# Fitting a nanobody to an FKBP domain

The surface this nanobody covers is a patch of strands, loops and a short helical stretch, mixing aromatic, aliphatic and charged side chains. It belongs to the FKBP-type PPIase domain of FK506-binding protein 3 from Dictyostelium discoideum.

Target sequence: GDYISLKYVGKFEDGTVFDSSEIHGGFSFNFTIGERKVIPGLEIGTINICEGEKRSIKIPYQLAYGENGIENAIPPRTDIYFDLEVVSIE

Starting nanobody: QVQLVESGGGLVQAGGSLRLSCAASGSTSGLHSMGWYRQAPGKQRELVAIINTEGDMRYGDFVKGRFTISRGNAKNTVYLQMNSLSVEDTAVYYCAASLEIRGKLLRIYWGQGTQVTVSS

Predicted starting complex, target first:
């Protein structure tokens, strides 16, 4: 488990932003790979990611928020997209 | 569900100071950050100041050192000290809290807002 710090923009297929680091003050989003505290699609999508890398990923709903989504945030059965920028890896 | 209770707004003369307070209550596990946004008539809501649980702070560019955010002894409380106020600072100031929910998705929650009016 690497400890990853990144910035993100979360979007739906139509480009609508549902979440971003910017709306929350621009702070880095941090997680440790393998702790399973983030959606599986994010752990998979960050495999071999490098410090300073910008990566765009598509996460099918099965690896995101699934059949039910998140009430008032992510509709059911909705694929999501992330634009990522890696700040640091430890 | 989290509730945000603001206080401290009001009328102040240009050059003056105000101190805003906000307390979060209810389901506050997962608290990521708290802060203040403002919205003047006809303008978009914009970041004033925000502080995360590690003590890192961000300010809107227009603040230019005039405002200071701080956390209270109870970590679910933030204060905004606003000095050298000008008429351009007139707006409704909203407390905001960002909480982690499932899968580290962040959700932002808003207070009802408190009016700050700066007279010349």
């Amino acid at each position: 488990g690497d400890y990853i710090s990144l910035k993100y923009v979360g979007k739906f297929e139509d480009g609508t932003v549902f979440d971003s680091s910017e709306i929350h003050g621009g702070f880095s989003f941090n997680f440790t790979i393998g702790e399973r505290k983030v959606i599986p699609g994010l752990e998979i999508g960050t495999i071999n990611i490098c410090e300073g890398e910008k990566r765009s990923i598509k996460i099918p709903y099965q690896l995101a928020y699934g059949e039910n989504g998140i009430e008032n945030a992510i509709p059911p059965r909705t694929d999501i997209y992330f634009d990522l920028e890696v700040v640091s890896i430890e | 569900q989290v509730q945000l209770v603001e206080s401290g707004g009001g009328l102040v003369q240009a050059g003056g100071s105000l101190r805003l307070s906000c307390a979060a209550s209810g389901s506050t596990s997962g608290l990521h950050s708290m802060g203040w946004y403002r919205q003047a008539p006809g303008k978009q809501r914009e970041l004033v100041a925000i502080i995360n649980t590690e003590g890192d702070m961000r300010y809107g560019d227009f603040v230019k050192g005039r405002f200071t955010i701080s956390r209270g002894n109870a970590k679910n409380t933030v204060y905004l000290q606003m000095n050298s106020l000008s008429v351009e600072d007139t707006a409704v100031y909203y407390c905001a809290a960002s909480l982690e929910i499932r899968g580290k998705l962040l959700r932002i929650y808003w207070g009802q807002g408190t009016q700050v009016t700066v007279s010349s």

Every structure and binding effect here is inferred by computation, not observed. Numbering is sequential along each chain rather than by an antibody scheme. Each variant is compared with the parent sequence, the best design so far.

## 1. p.Ile108Phe

Problem: Binder Ile108, in CDR3, only grazes target Ile23 and His24. Would we regret ordering p.Ile108Phe?

Solution: Probably; predicted binding gets far worse. No reliable model of the complex emerges, so contacts cannot explain why.

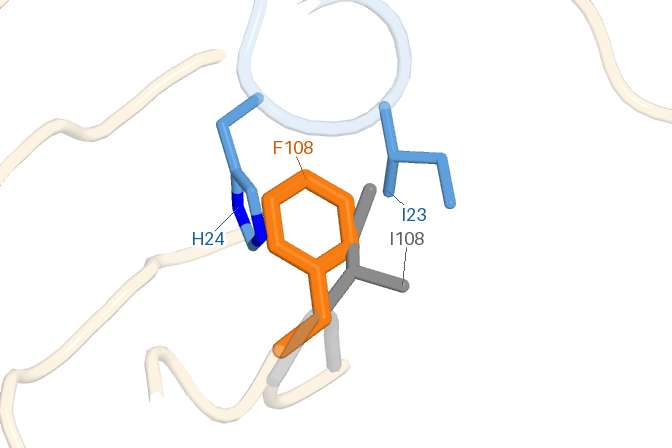
p.Ile108Phe beside target Ile23 and His24, with the old side chain gray, the new one orange and target residues blue. Throughout, dashed lines are the polar contacts of just the one model drawn; the text follows the consensus of the predictions, so the two can differ.

## 2. p.Ser98Leu

Problem: Binder Ser98, in CDR3, rests against target His24 and hydrogen-bonds to it. Does p.Ser98Leu leave binding intact?

Solution: No, it severely impairs predicted binding. The binder's placement is uncertain, but leucine's side chain cannot supply that hydrogen bond.

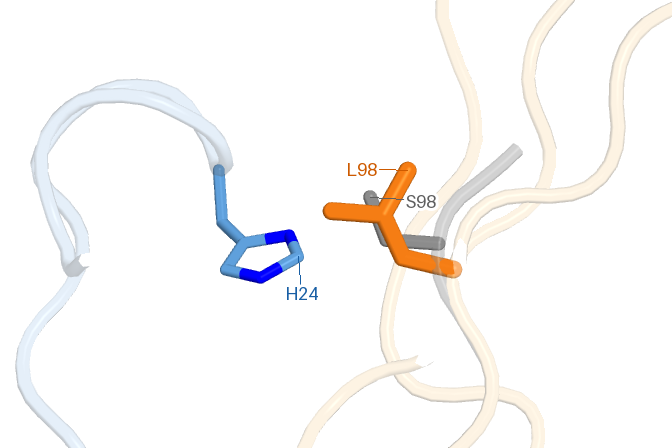
p.Ser98Leu beside target His24.

## 3. p.Gly103Leu

Problem: Binder Gly103, in CDR3, hardly reaches target Lys37, Val38, Ile39 and Tyr65. Should we expect p.Gly103Leu to improve the binder?

Solution: Yes, improvement is expected, and the mutation is kept. Leucine packs against all four, probably filling space that glycine leaves empty, although binder Lys104 loses target Lys37.

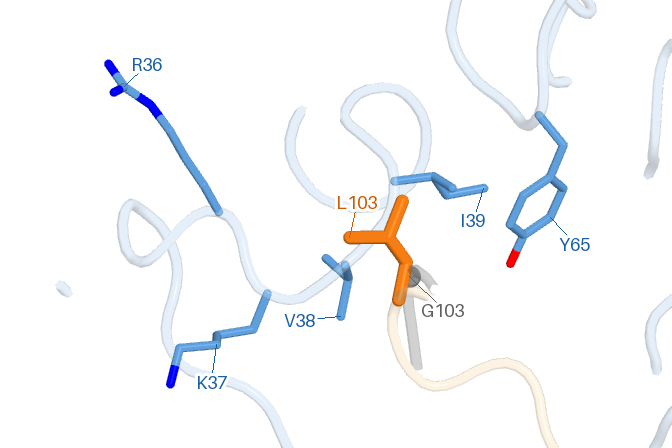
p.Gly103Leu among target Lys37, Val38, Ile39 and Tyr65.

## 4. p.Ile50Ala

Problem: Binder Ile50, in CDR2, lies against target Gly25 and Phe27. Is p.Ile50Ala likely to gain or lose affinity?

Solution: Likely neither; predicted affinity holds, and the parent sequence stays. Alanine retains only Phe27, which binder Ser33 now also touches, perhaps compensating.

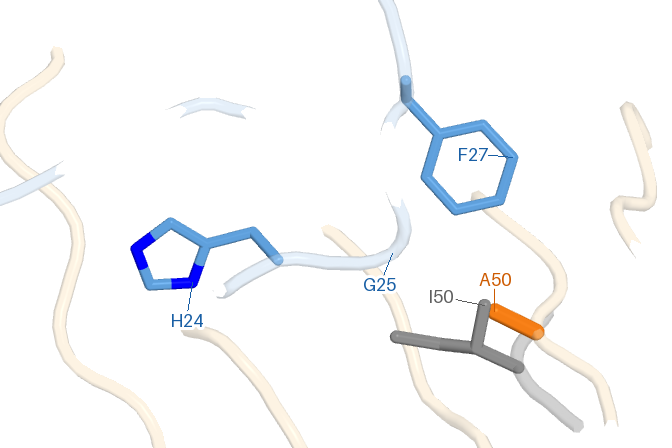
p.Ile50Ala near target His24, Gly25 and Phe27.

## 5. p.Ser98Phe

Problem: Binder Ser98 still hydrogen-bonds to target His24. Does p.Ser98Phe improve or worsen binding?

Solution: It greatly worsens predicted binding, leaving no dependable bound structure. Like leucine, phenylalanine may be too bulky and nonpolar here.

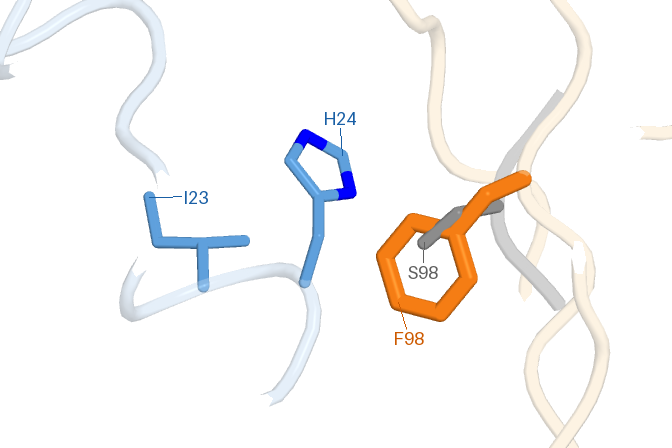
p.Ser98Phe beside target Ile23 and His24.

## 6. p.Ile108Arg

Problem: In the current parent sequence, binder Ile108 leans on target Ile23. Is p.Ile108Arg an order we would regret?

Solution: No, it improves predicted binding and carries forward. Arginine contacts target Ile23 and His24 and hydrogen-bonds to the Ile23 backbone, while binder Tyr37 loses its bond there. A flexible hydrogen-bond donor may suit this spot better than phenylalanine's rigid ring.

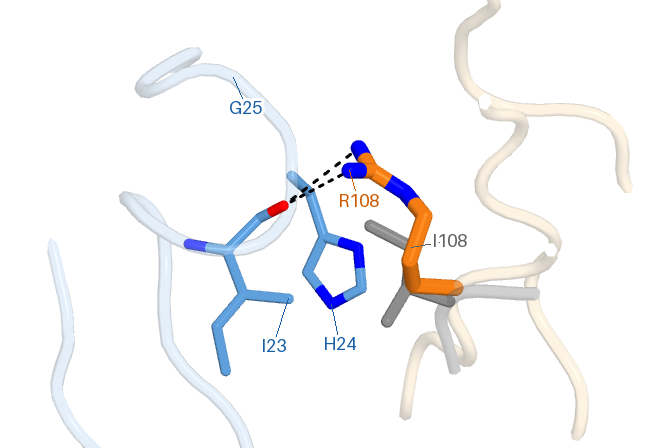
p.Ile108Arg near target Ile23, His24 and Gly25.

## 7. p.Arg102Leu

Problem: Binder Arg102, in CDR3, sits against target Ile70. Does binding survive p.Arg102Leu intact?

Solution: No, predicted binding falls sharply. Leucine still touches Ile70, but binder Lys104, Leu105 and Arg108 lose packing against target Phe31, Tyr65 and Ile23, respectively, suggesting a wider loop shift.

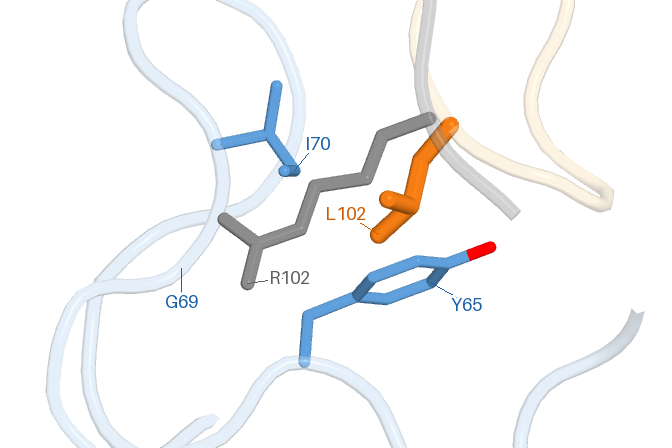
p.Arg102Leu near target Tyr65, Gly69 and Ile70.

## 8. p.Ile101Tyr

Problem: Binder Ile101, in CDR3, just brushes target Ile70 and Ala73. If we introduce p.Ile101Tyr, should the binder improve?

Solution: No, expect a steep decline. Tyrosine packs against Ile70, and binder Arg58 trades target Phe27 for a salt bridge with target Glu22. Binder Leu103 and Lys104 also lose contacts, so accommodating the ring may displace the binder.

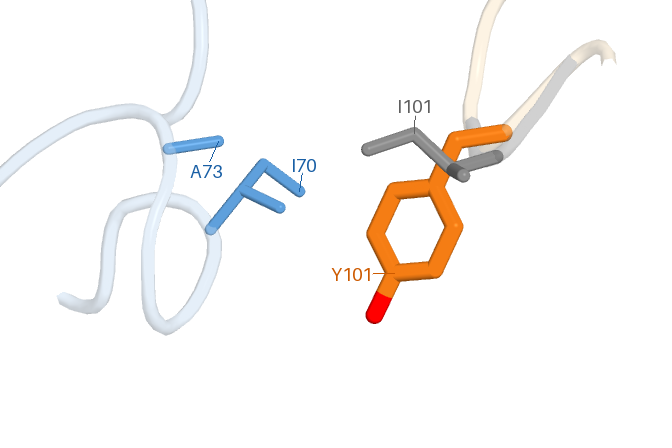
p.Ile101Tyr beside target Ile70 and Ala73.

## 9. p.Leu106His

Problem: Binder Leu106, in CDR3, touches target His24, and its backbone hydrogen-bonds to target Asp19. Is p.Leu106His likely to gain or lose affinity?

Solution: A large loss is predicted. Histidine keeps both contacts and adds target Phe29, but binder Lys104 loses target Asn30 and Phe31, and binder Ser33 loses target Phe27. The polar ring may seat the loop differently.

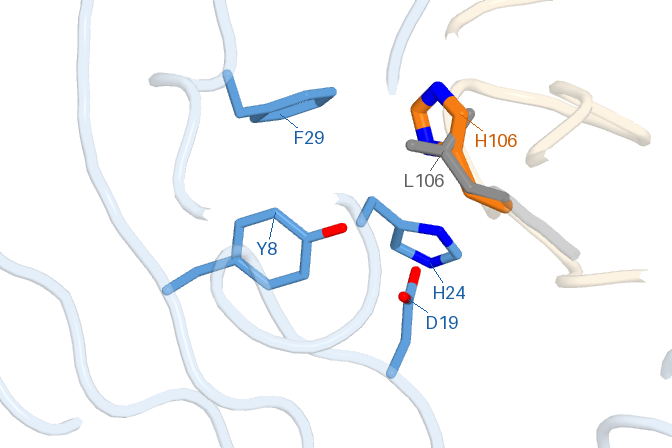
p.Leu106His among target Tyr8, Asp19, His24 and Phe29.

## 10. p.Leu106Val

Problem: Binder Leu106 remains against target Asp19 and His24. Does the smaller side chain of p.Leu106Val improve or worsen binding?

Solution: It makes predicted binding much worse. Valine adds a backbone hydrogen bond to His24, yet binder residues 103 to 105 each lose a contact. With histidine also disfavored, leucine's particular shape seems to support its neighbors.

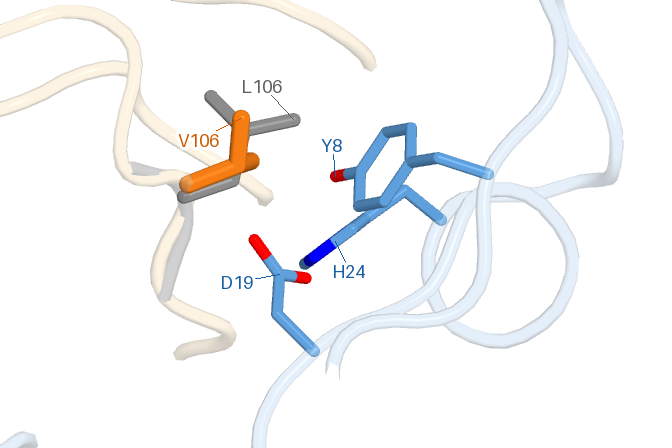
p.Leu106Val near target Tyr8, Asp19 and His24.

## 11. p.Leu103Val

Problem: Binder Leu103 covers target Lys37, Val38, Ile39 and Tyr65. Would we regret ordering p.Leu103Val?

Solution: Probably; computed binding gets worse. Valine gains a backbone hydrogen bond to Tyr65 but packs against only Val38 and Ile39, and binder Lys104 and Leu105 lose contacts. Its shorter reach may be responsible.

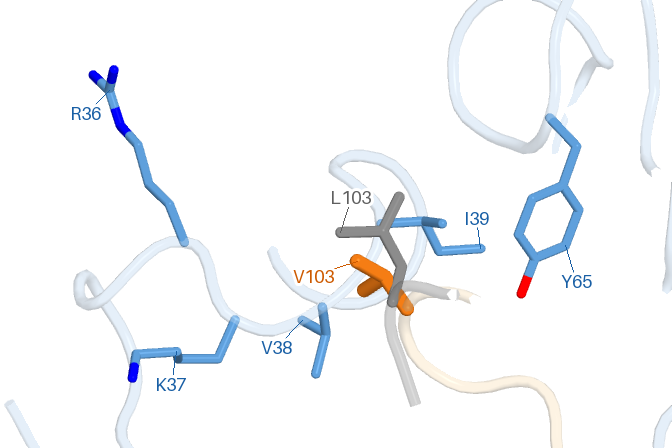
p.Leu103Val among target Lys37, Val38, Ile39 and Tyr65.

## 12. p.Leu103Gly

Problem: Binder Leu103 still spans that same target patch. Does the reversion p.Leu103Gly leave binding intact?

Solution: No, it impairs modelled binding. Glycine merely skims the patch, and a new hydrogen bond from binder Arg102 to the target Tyr65 backbone apparently cannot replace the lost packing.

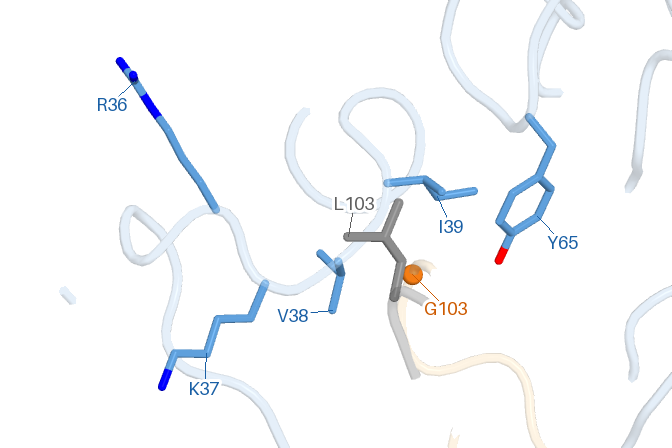
p.Leu103Gly near target Lys37, Val38, Ile39 and Tyr65.

## 13. p.Lys104Phe

Problem: Binder Lys104, in CDR3, touches target Phe29, Phe31 and Val38 and hydrogen-bonds to the target Asn30 backbone. Should we expect an improvement from p.Lys104Phe?

Solution: Yes, better binding is expected, and this becomes the parent sequence. Phenylalanine nestles among target Leu6, Tyr8, Phe29, Val38, Leu42 and Phe82, a hydrophobic pocket that probably suits a ring better than a charge. The backbones of binder Phe104 and Leu103 now hydrogen-bond to target Tyr65, though Leu103 stops packing against target Ile39 and Tyr65.

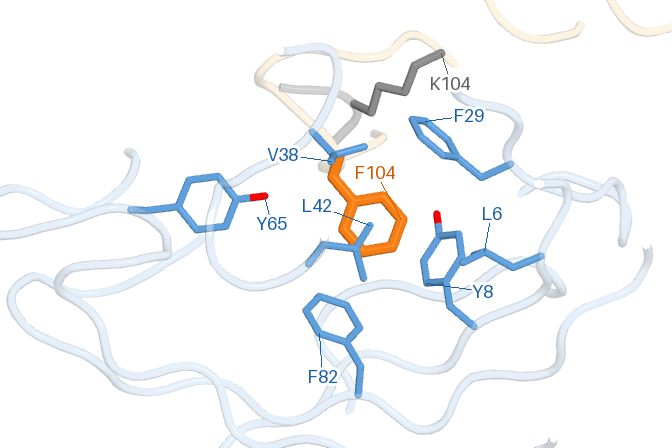
p.Lys104Phe among target Leu6, Tyr8, Phe29, Val38, Leu42, Tyr65 and Phe82.

## 14. p.Leu103Val

Problem: Binder Leu103 now rests on target Lys37 and Val38, its backbone bonded to target Tyr65. Is p.Leu103Val likely to gain or lose affinity in this setting?

Solution: Likely neither; computed affinity holds, and leucine stays. Valine preserves those contacts, though binder Phe104 loses target Leu6. Leucine's extra reach seems to matter less once its neighbor fills the pocket.

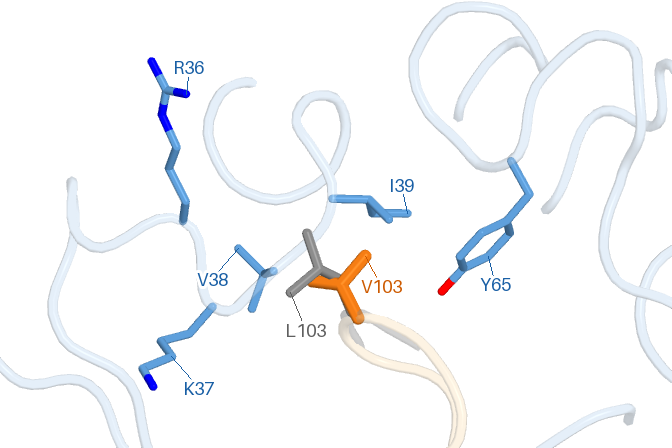
p.Leu103Val beside target Lys37, Val38 and Tyr65.

## 15. p.Phe104Tyr

Problem: Binder Phe104 occupies the pocket around target Leu6, Leu42 and Phe82. Does p.Phe104Tyr improve or worsen binding?

Solution: It worsens predicted binding. Tyrosine makes only glancing contact with target Phe29, Lys37, Tyr65 and Ile70. Its hydroxyl is probably too large or polar an addition for this pocket.

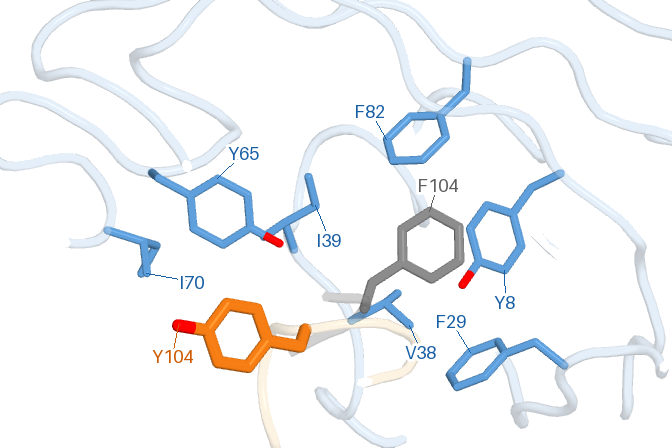
p.Phe104Tyr near target Phe29, Tyr65, Ile70 and Phe82.

## 16. p.Ser33Ala

Problem: Binder Ser33, in CDR1, touches target Phe27. Is p.Ser33Ala something we would regret ordering?

Solution: No, it improves predicted binding and is kept. Alanine retains Phe27, and binder Leu105 trades target Asp19 for Tyr65, while binder His32 and Arg108 each lose a contact. A methyl group may suit the aromatic ring better, but the contacts give no clear explanation.

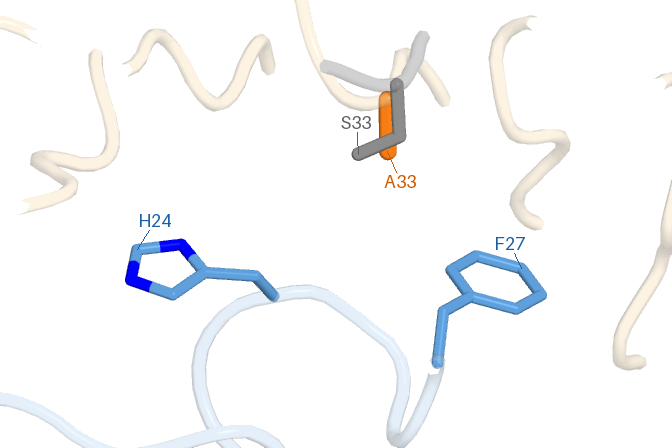
p.Ser33Ala beside target His24 and Phe27.

## What this target wants

The best design carries p.Ser33Ala + p.Gly103Leu + p.Lys104Phe + p.Ile108Arg and is predicted to bind far better than the start.

Final sequence: QVQLVESGGGLVQAGGSLRLSCAASGSTSGLHAMGWYRQAPGKQRELVAIINTEGDMRYGDFVKGRFTISRGNAKNTVYLQMNSLSVEDTAVYYCAASLEIRLFLLRRYWGQGTQVTVSS

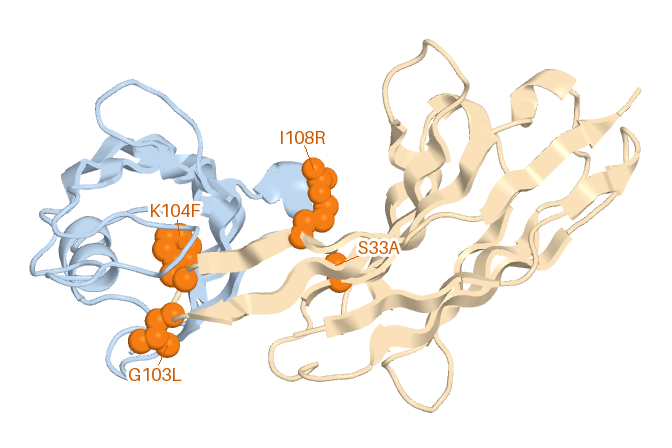
The final complex, with the target pale blue, the binder pale orange and side chains that differ from the start as orange spheres.

The predictions favor an interface carried mainly by CDR3. On the binder, that means phenylalanine at 104 for the hydrophobic pocket, leucine at 103 (or valine alongside Phe104), and leucines at 105 and 106. Around target Ile23 and His24, they favor small, polar Ser98 and long, hydrogen-bonding Arg108 from the binder. Binder Ala33 and CDR2 cover target Phe27, with alanine tolerated at binder position 50 in the setting tried.

The predictions argue against bulky nonpolar residues at binder position 98, tyrosine at 101 or 104, leucine at 102, glycine at 103, histidine or valine at 106, and phenylalanine at 108. Several of these keep or add local contacts while their neighbors lose theirs, so judge each side chain by how the whole loop sits.